Editing an antibody Fv against a bacterial DUF2442 domain-containing protein

The target was a bacterial DUF2442 domain-containing protein, with this sequence: MDITHVEAIANHRLRVTFREHGSKIFDLRPYLGKGIFKELKNERYFRKVRIVRGGIEWPHQQDLSAETLYYRSVPLR

The starting Fv, numbered sequentially along each chain: VH: QVQLQESGPGLVEPSGTLSLTCAVSGGFLSKSYAWTWVRQTPGTGLEWIGEIDHLGVPLYNPSLKSRVTISVDKSKNQFSLKLSSVIAADTAAYYCARLRALYRAFDYWGQGTLVTVSS VL: DIQMTQSPSSLSASVGDRVSITCRASQNIGSYLNWYQQKPGKAPKLLINAASRLQSGVPSRVSGSGSGTDFTLTISSLQSEDFATYYCQQSYDLLLTFGQGTKVEIK

Modelled complex:
């Protein structure tokens, strides 16, 4: 699964676009209590998300795999 | 070759806690899968209870969320279900299953275990 | 919640018959629809994902079609091993839901 676009949107959600599966909405809130993901509660830091090989990453190396983003997100209508 | 096997008590007293473990062989910590509990009754049919991902983050059916805990023991390749405050309607066959990321289908299932809430 | 409604609830058929089972979603779910077969005392077995994609080892007499809200599972020439209960399941929403099942019985 290749990610072609990621965008931080309101309420700690991501709009993620997959090359072969369109755009989906991922809700990060269930992850915000887990270890280094707690830092993502800060909205300014949350917006620093980048695409990397195999997923996404924030500057302090919080990462999520493309697979997790795919199966824990919902399609856009 | 993935195999899943449920274990735990088949009889639980009302208001008690249902506790099940699923042992997984043939690959457990893949990013491509979530580990899932599903139950089945003649009255409600198949009902998704919840799942846990490889990061240990659960997702629960809202109708059960206040009573459900799913957890993972990576060292034993096991994941578990606890359902608290059980009632007669919780009597069901309980299955563990693997959820594939692509199109979120259940491609491997345990054989199931019947749990009866005694009256 | 996305409700999945199967039709019929049961049917009787003979070996060699063509049978069709329908599944309707309460909202548009695209092609996020899976089909399972369950025999008595056994766990469900995945037959079809993404509305029409046959799983490995599933005979070609089994097919799936549809998108949006209306889906069909078809067995073109029923065999003795096809007498079972069939379930649809949507995977559009994070809350996964199943149809109530369709029992295919020997006539």
């Amino acid at each position: 699964m290749d990610i072609t676009h990621v965008e931080a949107i309101a309420n700690h959600r991501l709009r993620v676009t997959f090359r072969e599966h369109g755009s989906k909405i991922f809700d990060l809130r269930p992850y915000l209590g887990k270890g280094i993901f707690k830092e993502l509660k800060n909205e300014r830091y949350f917006r620093k998300v980048r695409i990397v090989r195999g997923g996404i990453e924030w500057p302090h190396q919080q990462d999520l795999s493309a697979e997790t983003l795919y199966y824990r997100s919902v399609p856009l209508r | 070759q993935v195999q899943l096997q449920e274990s735990g008590p088949g009889l639980v007293e009302p208001s008690g806690t249902l506790s099940l473990t699923c042992a997984v062989s043939g690959g457990f910590l893949s990013k491509s899968y979530a580990w899932t509990w599903v139950r089945q009754t003649p009255g409600t049919g198949l009902e998704w209870i919840g799942e846990i991902d490889h990061l240990g983050v659960p997702l629960y059916n809202p109708s059960l969320k206040s009573r459900v805990t799913i957890s993972v023991d990576k060292s034993k390749n096991q994941f578990s279900l606890k359902l608290s405050s059980v009632i007669a309607a919780d009597t069901a066959a309980y299955y563990c299953a693997r959820l594939r990321a692509l199109y979120r289908a259940f491609d491997y299932w345990g054989q199931g275990t019947l749990v009866t809430v005694s009256s | 919640d996305i409700q999945m409604t199967q039709s019929p609830s049961s049917l009787s058929a003979s070996v060699g018959d063509r049978v069709s089972i329908t599944c309707r979603a309460s909202q548009n779910i695209g092609s996020y629809l899976n089909w399972y077969q369950q025999k008595p005392g056994k766990a469900p077995k995945l037959l079809i994902n993404a509305a029409s994609r046959l799983q490995s080892g599933v005979p070609s007499r089994v097919s799936g079609s549809g998108s949006g809200t209306d889906f069909t599972l078809t067995i073109s020439s029923l065999q003795s091993e096809d007498f079972a209960t069939y379930y649809c399941q949507q995977s559009y929403d994070l809350l996964l839901t199943f149809g109530q099942g369709t029992k295919v019985e020997i006539k």

Every structure and outcome here was a computed prediction, and none came from an assay.

Step 1. We began in heavy-chain CDR3 with p.Arg104Lys. The arginine lay against target Tyr71 and hydrogen-bonded to its backbone. For this edit, predicted binding was higher, and the variant became the current lead. Lysine stayed against Tyr71, though without the hydrogen bond at this stage. Its slimmer, still positive side chain may have fitted more easily, but the contacts did not explain the gain.

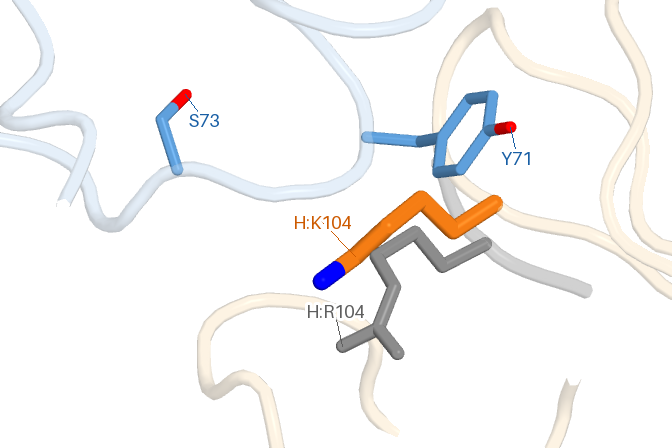
Heavy-chain p.Arg104Lys beside target Tyr71 and Ser73, with the old side chain gray, the new one orange and target residues blue. These views use one predicted model apiece and draw its polar contacts as dashes; a bond that most other predictions lack is treated as absent in the text.

Step 2. In the same loop came heavy-chain p.Ala101Asn, at an alanine that rested on target Tyr71. When this was modeled, the complex was greatly destabilized, and the current lead stood. No reliable pose emerged, so we could only guess that a larger, polar side chain was hard to accommodate here.

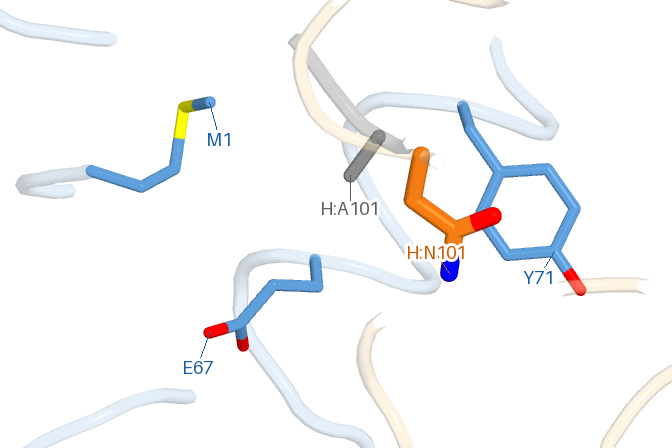
Heavy-chain p.Ala101Asn with target Met1, Glu67 and Tyr71.

Step 3. Heavy-chain p.Tyr103Thr, also in CDR3, replaced a ring that just grazed target His21 and Tyr70. After this edit, predicted affinity was lower, so we kept the tyrosine. Threonine made no lasting contact with the target, probably because it was too short to reach.

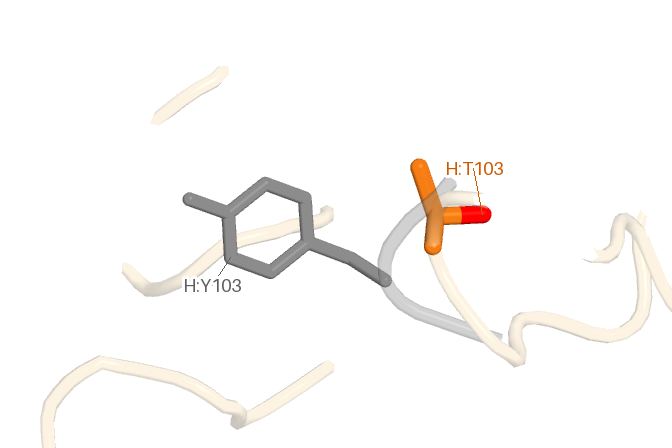
Heavy-chain p.Tyr103Thr, with the old binder laid onto the new pose and no target residue near enough to draw.

Step 4. Heavy-chain p.Ser32Lys took us to CDR1, where the serine brushed target Glu67. For this edit, computed binding was higher, and it joined the current lead. Lysine also touched Glu67 only lightly. A positive charge near that carboxylate plausibly helped, although no salt bridge appeared.

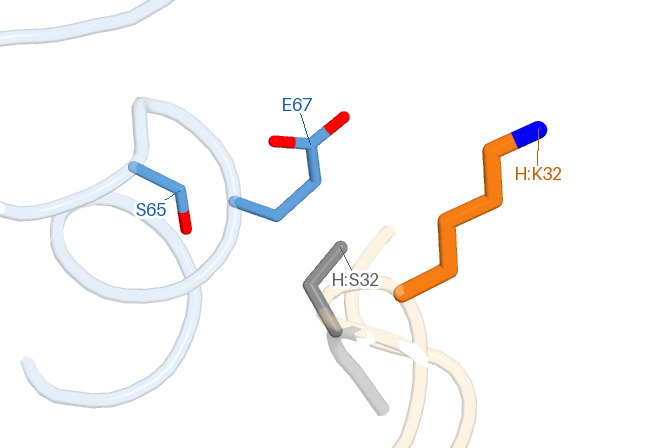
Heavy-chain p.Ser32Lys with target Ser65 and Glu67.

Step 5. Light-chain p.Tyr92Arg changed a CDR3 ring that sat against target Pro75. When it was modeled, the complex was stabilized, and we carried the edit forward. Arginine kept that packing and added a hydrogen bond to the Pro75 backbone. Heavy-chain CDR1 engaged more closely too: Lys32 settled on target Glu67, while Lys31 and Tyr33 made backbone hydrogen bonds to target Ser65 and Tyr71, respectively. The long, flexible donor may have let the whole Fv seat better.

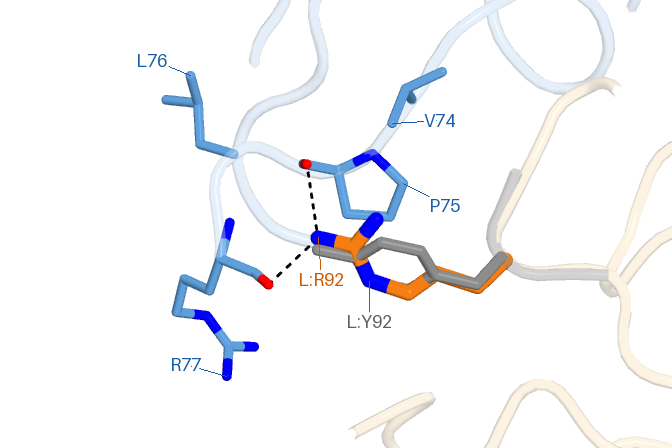
Light-chain p.Tyr92Arg with target Val74, Pro75, Leu76 and Arg77.

Step 6. In heavy-chain CDR2, p.Leu55Ser replaced a leucine nestled against target Tyr31 and Phe37. After this edit, predicted affinity was much lower, and the current lead stayed. Serine only skimmed target Lys34, Phe37 and Leu64. Heavy-chain Lys31 gained a salt bridge to target Asp63, but heavy-chain Leu102 and Tyr103 came off target Met1 and His21, respectively. The aromatic patch apparently needed more nonpolar surface than serine offered.

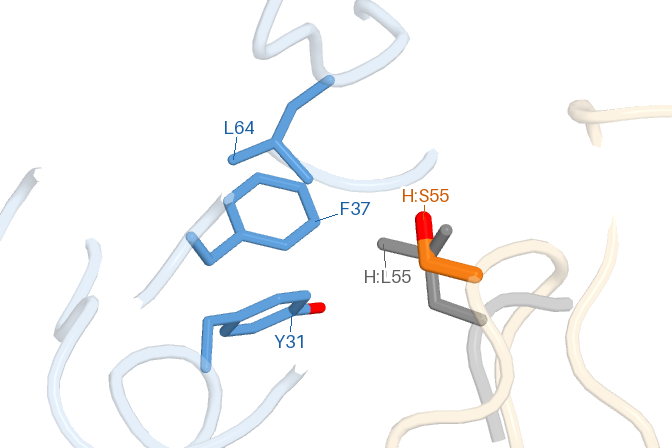
Heavy-chain p.Leu55Ser with target Tyr31, Phe37 and Leu64.

Step 7. Heavy-chain p.Leu99Ile altered a CDR3 residue in glancing contact with target Tyr71. For this edit, modeled binding was lower, so leucine remained. Isoleucine had no persistent target contact. Branching closer to the backbone may have disturbed the loop, since the lost contact alone seemed too faint to explain the result.

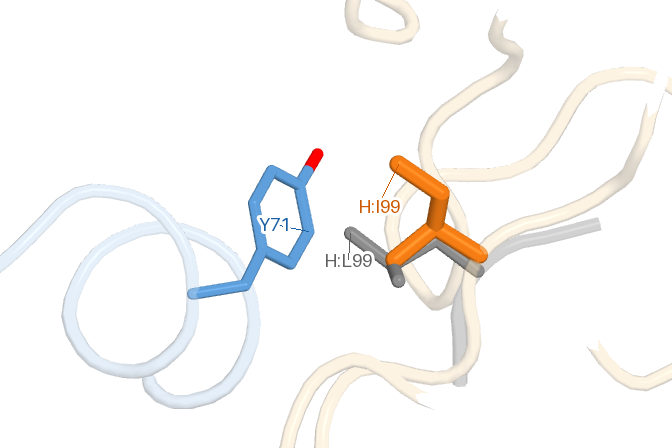
Heavy-chain p.Leu99Ile with target Tyr71.

Step 8. Heavy-chain p.Phe28Ser removed a CDR1 ring that had no regular contact with the target. When this was modeled, the complex was essentially unaffected, and we retained the current lead. Serine did not engage the target either, which suggested that this side chain lay outside the interface.

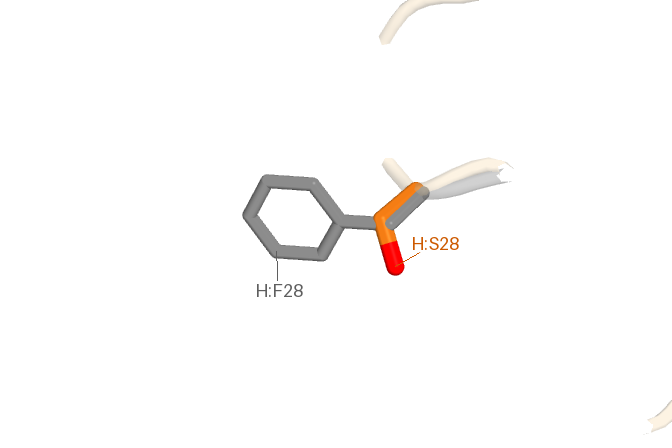
Heavy-chain p.Phe28Ser, with no target residue close enough to be shown.

Step 9. Heavy-chain p.Leu59Val shortened a CDR2 side chain that leaned on target Arg72. After this edit, computed affinity was lower, and we set it aside. Valine still met Arg72, but light-chain Leu94 lost target Ser73, and light-chain Arg92 came close to target Arg77. The shorter side chain may have shifted the pose enough for those like charges to repel.

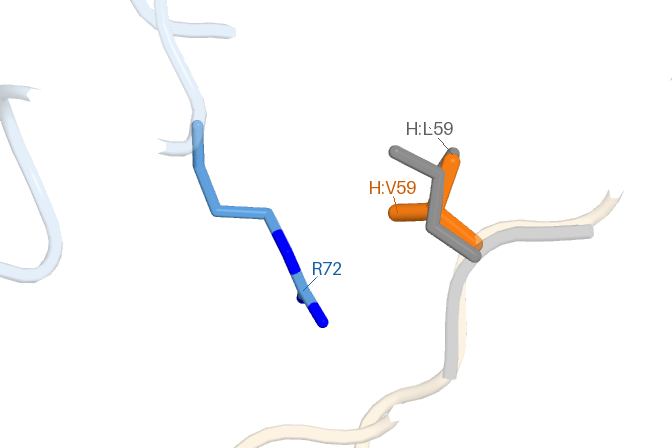
Heavy-chain p.Leu59Val with target Arg72.

Step 10. Back in heavy-chain CDR3, p.Leu102Asp replaced a leucine fitted against target Met1, His21 and Tyr70. For this edit, predicted binding was far lower, leaving the current lead in place. Aspartate hardly reached those residues. It likely gave up hydrophobic packing and brought a charge to a patch with no good partner for it.

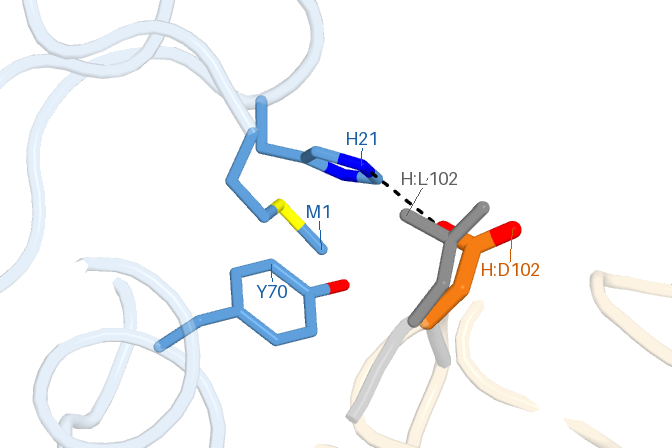
Heavy-chain p.Leu102Asp with target Met1, His21 and Tyr70.

Step 11. Heavy-chain p.Ala34Phe enlarged a CDR1 residue that sat on target Tyr71. When this was modeled, the complex was strongly destabilized, so we kept alanine. The ring touched target Tyr71 and Arg72, and heavy-chain Glu51 gained packing and a hydrogen bond with Tyr71. Yet the CDR1 contacts acquired in step 5 vanished. The extra bulk probably pushed that loop off the target.

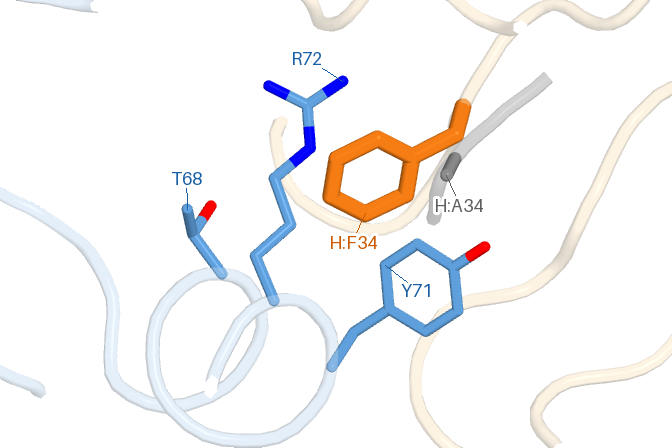
Heavy-chain p.Ala34Phe with target Thr68, Tyr71 and Arg72.

Step 12. Heavy-chain p.Tyr103Asn revisited a CDR3 tyrosine that now packed against target His21 and made a backbone hydrogen bond to target Tyr70. After this edit, predicted affinity was much lower, and the current lead held. Asparagine kept no stable contact. The heavy-chain CDR1 backbone bonds to target Ser65 and Tyr71 went, as did the packing of heavy-chain Asp53 on Tyr71. As with threonine, a short polar group seemed unable to stand in for the ring.

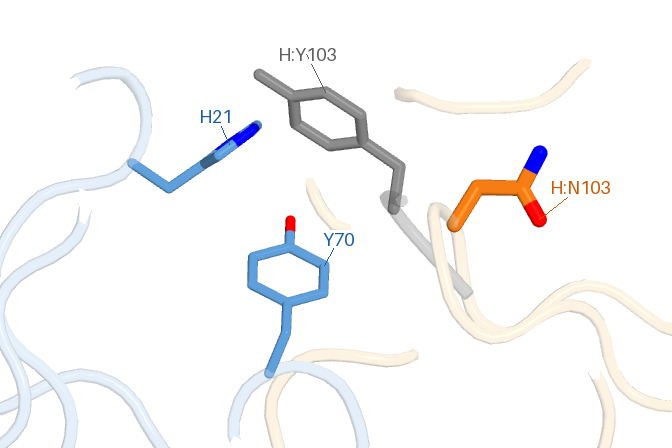
Heavy-chain p.Tyr103Asn with target His21 and Tyr70.

Step 13. Heavy-chain p.Lys32Thr changed the CDR1 lysine now resting on target Glu67. For this edit, computed binding was far lower, so lysine stayed. Threonine still packed on Glu67, and the contacts alone did not account for the drop. With lysine preferred over both serine and threonine, its charge was the likeliest explanation.

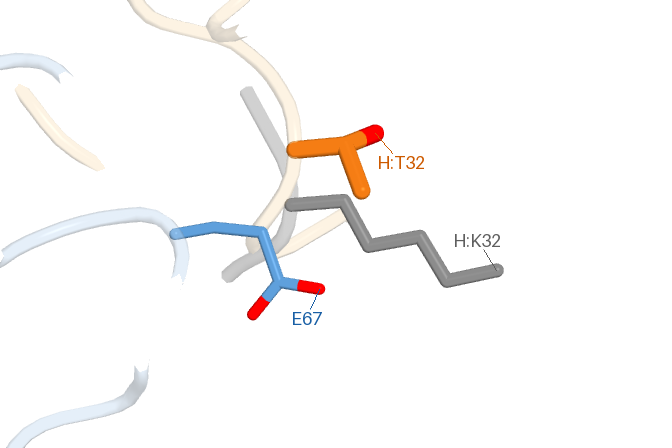
Heavy-chain p.Lys32Thr with target Glu67.

Step 14. Light-chain p.Leu94Arg replaced a CDR3 leucine lying along target Arg72, Ser73 and Val74. When it was modeled, the complex was markedly destabilized, and we did not adopt it. Arginine retained only Val74, while heavy-chain Glu51 and Leu102 lost their packing on target Arg72 and Met1, respectively. A long side chain probably fitted poorly here, and a positive charge beside Arg72 may have added to the cost.

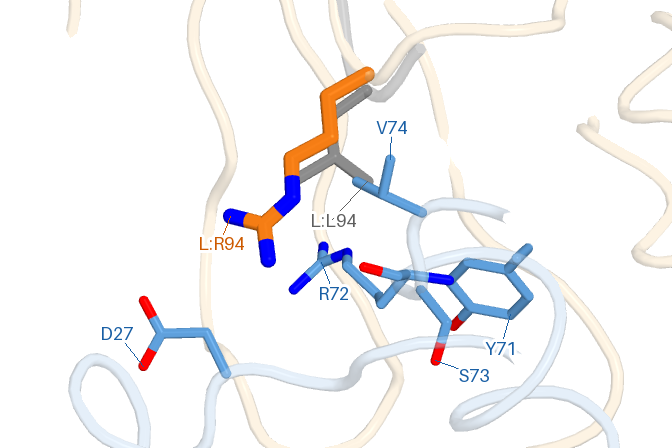
Light-chain p.Leu94Arg with target Asp27, Tyr71, Arg72, Ser73 and Val74.

Step 15. Heavy-chain p.Tyr33Phe removed the hydroxyl from a CDR1 residue that made a backbone hydrogen bond to target Tyr71. After this edit, modeled affinity was lower, and tyrosine was retained. Phenylalanine merely brushed Tyr71. The other step 5 gains in CDR1 disappeared, and heavy-chain Leu55 left target Phe37. The hydroxyl may have helped hold the loop in position.

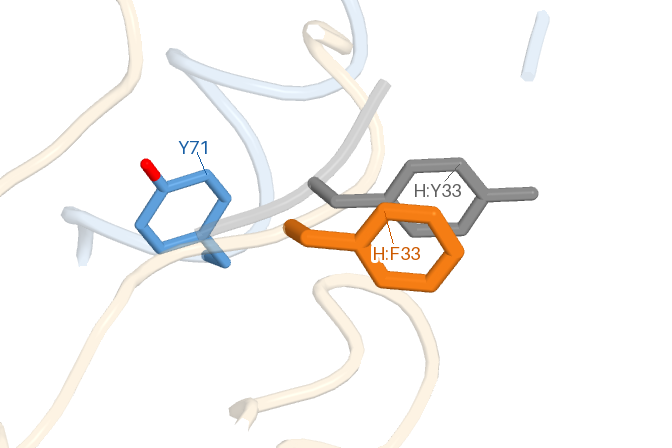
Heavy-chain p.Tyr33Phe with target Tyr71.

Step 16. Heavy-chain p.Ala101Val returned to the CDR3 alanine, which by now lay against target Glu67. For this edit, predicted binding was lower, and the current lead was unchanged. Valine touched target Glu67 and Tyr71. Heavy-chain Lys31 left target Ser65 to pack and form a salt bridge with Glu67, while heavy-chain Lys32 lost its contact there. Taken with asparagine, this suggested little room beyond a methyl group.

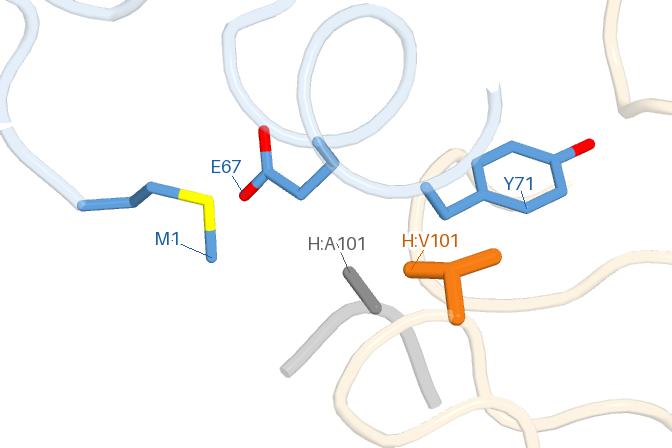
Heavy-chain p.Ala101Val with target Met1, Glu67 and Tyr71.

Step 17. Light-chain p.Tyr32Gly removed a CDR1 ring that lay against target Pro75. After this edit, expected affinity was much lower, so the ring stayed. Glycine made no lasting contact, and the heavy-chain CDR1 contacts from step 5 were lost again. Aromatic rings pack well on proline, and this one may have steadied the whole pose.

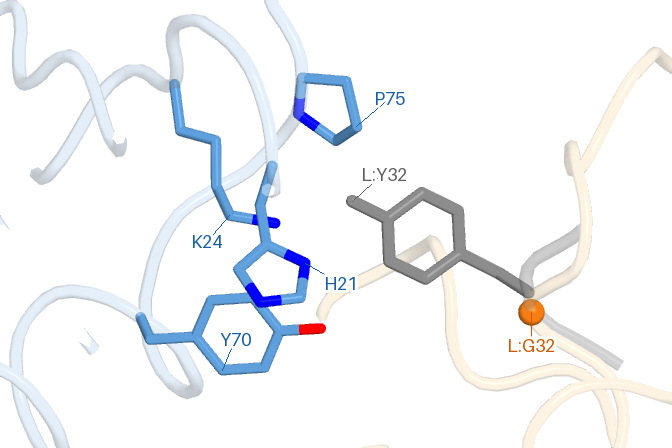
Light-chain p.Tyr32Gly with target His21, Lys24, Tyr70 and Pro75.

Step 18. Light-chain p.Leu94Phe put a ring in place of the CDR3 leucine spanning target Arg72, Ser73 and Val74. When this was modeled, the complex was greatly destabilized, and we kept leucine. Phenylalanine held no consistent contact. Heavy-chain Tyr33 lost its backbone bond to target Tyr71, and heavy-chain Glu51 and Asp53 lost packing on target Arg72 and Tyr71, respectively. Since arginine had also fared badly, size and shape appeared to matter beyond hydrophobicity.

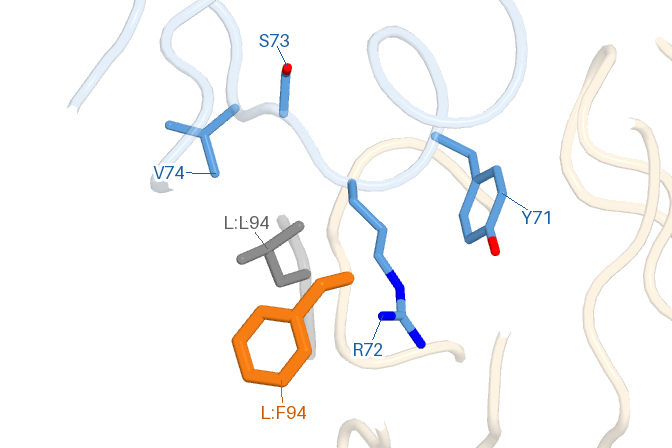
Light-chain p.Leu94Phe with target Tyr71, Arg72, Ser73 and Val74.

The best design overall combined heavy-chain p.Ser32Lys + p.Arg104Lys with light-chain p.Tyr92Arg. It was predicted to bind far better than the start, and its interface was modeled with confidence.

Its sequence was: VH: QVQLQESGPGLVEPSGTLSLTCAVSGGFLSKKYAWTWVRQTPGTGLEWIGEIDHLGVPLYNPSLKSRVTISVDKSKNQFSLKLSSVIAADTAAYYCARLRALYKAFDYWGQGTLVTVSS VL: DIQMTQSPSSLSASVGDRVSITCRASQNIGSYLNWYQQKPGKAPKLLINAASRLQSGVPSRVSGSGSGTDFTLTISSLQSEDFATYYCQQSRDLLLTFGQGTKVEIK

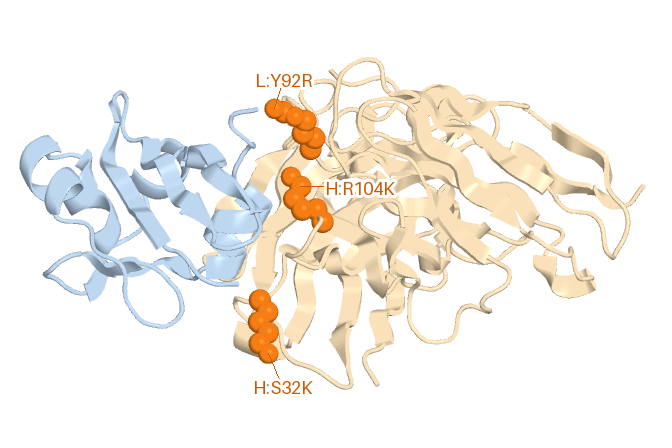
The whole final complex, with the target pale blue, the binder pale orange and side chains that differ from the start as orange spheres.

So what did the predictions favor? At the center were target Tyr71 and Arg72. Tyr71 was met by heavy-chain Tyr33, a small Ala34, and Lys104, which in the final model hydrogen-bonded to its backbone. Arg72 formed salt bridges with heavy-chain Glu51 and Asp53, which we never varied, and was flanked by heavy-chain Leu59 and light-chain Leu94.

Around that center, the models favored leucine at heavy-chain 55 for target Tyr31 and Phe37, and at heavy-chain 102 for target Met1, His21 and Tyr70, with tyrosine beside it at 103. Near target Glu67, they preferred a positive lysine at heavy-chain 32 and a small alanine at 101. Target Pro75 was best served by a ring at light-chain 32 and, at light-chain 92, an arginine able to reach its backbone.

The predictions argued against added bulk at heavy-chain 34 and 101 or light-chain 94, and against trading the contacting leucines and tyrosines for small or polar residues. Even conservative swaps at heavy-chain 33, 59 and 99 carried a cost, and new contacts did not compensate when heavy-chain CDR1 lost its hold on the target.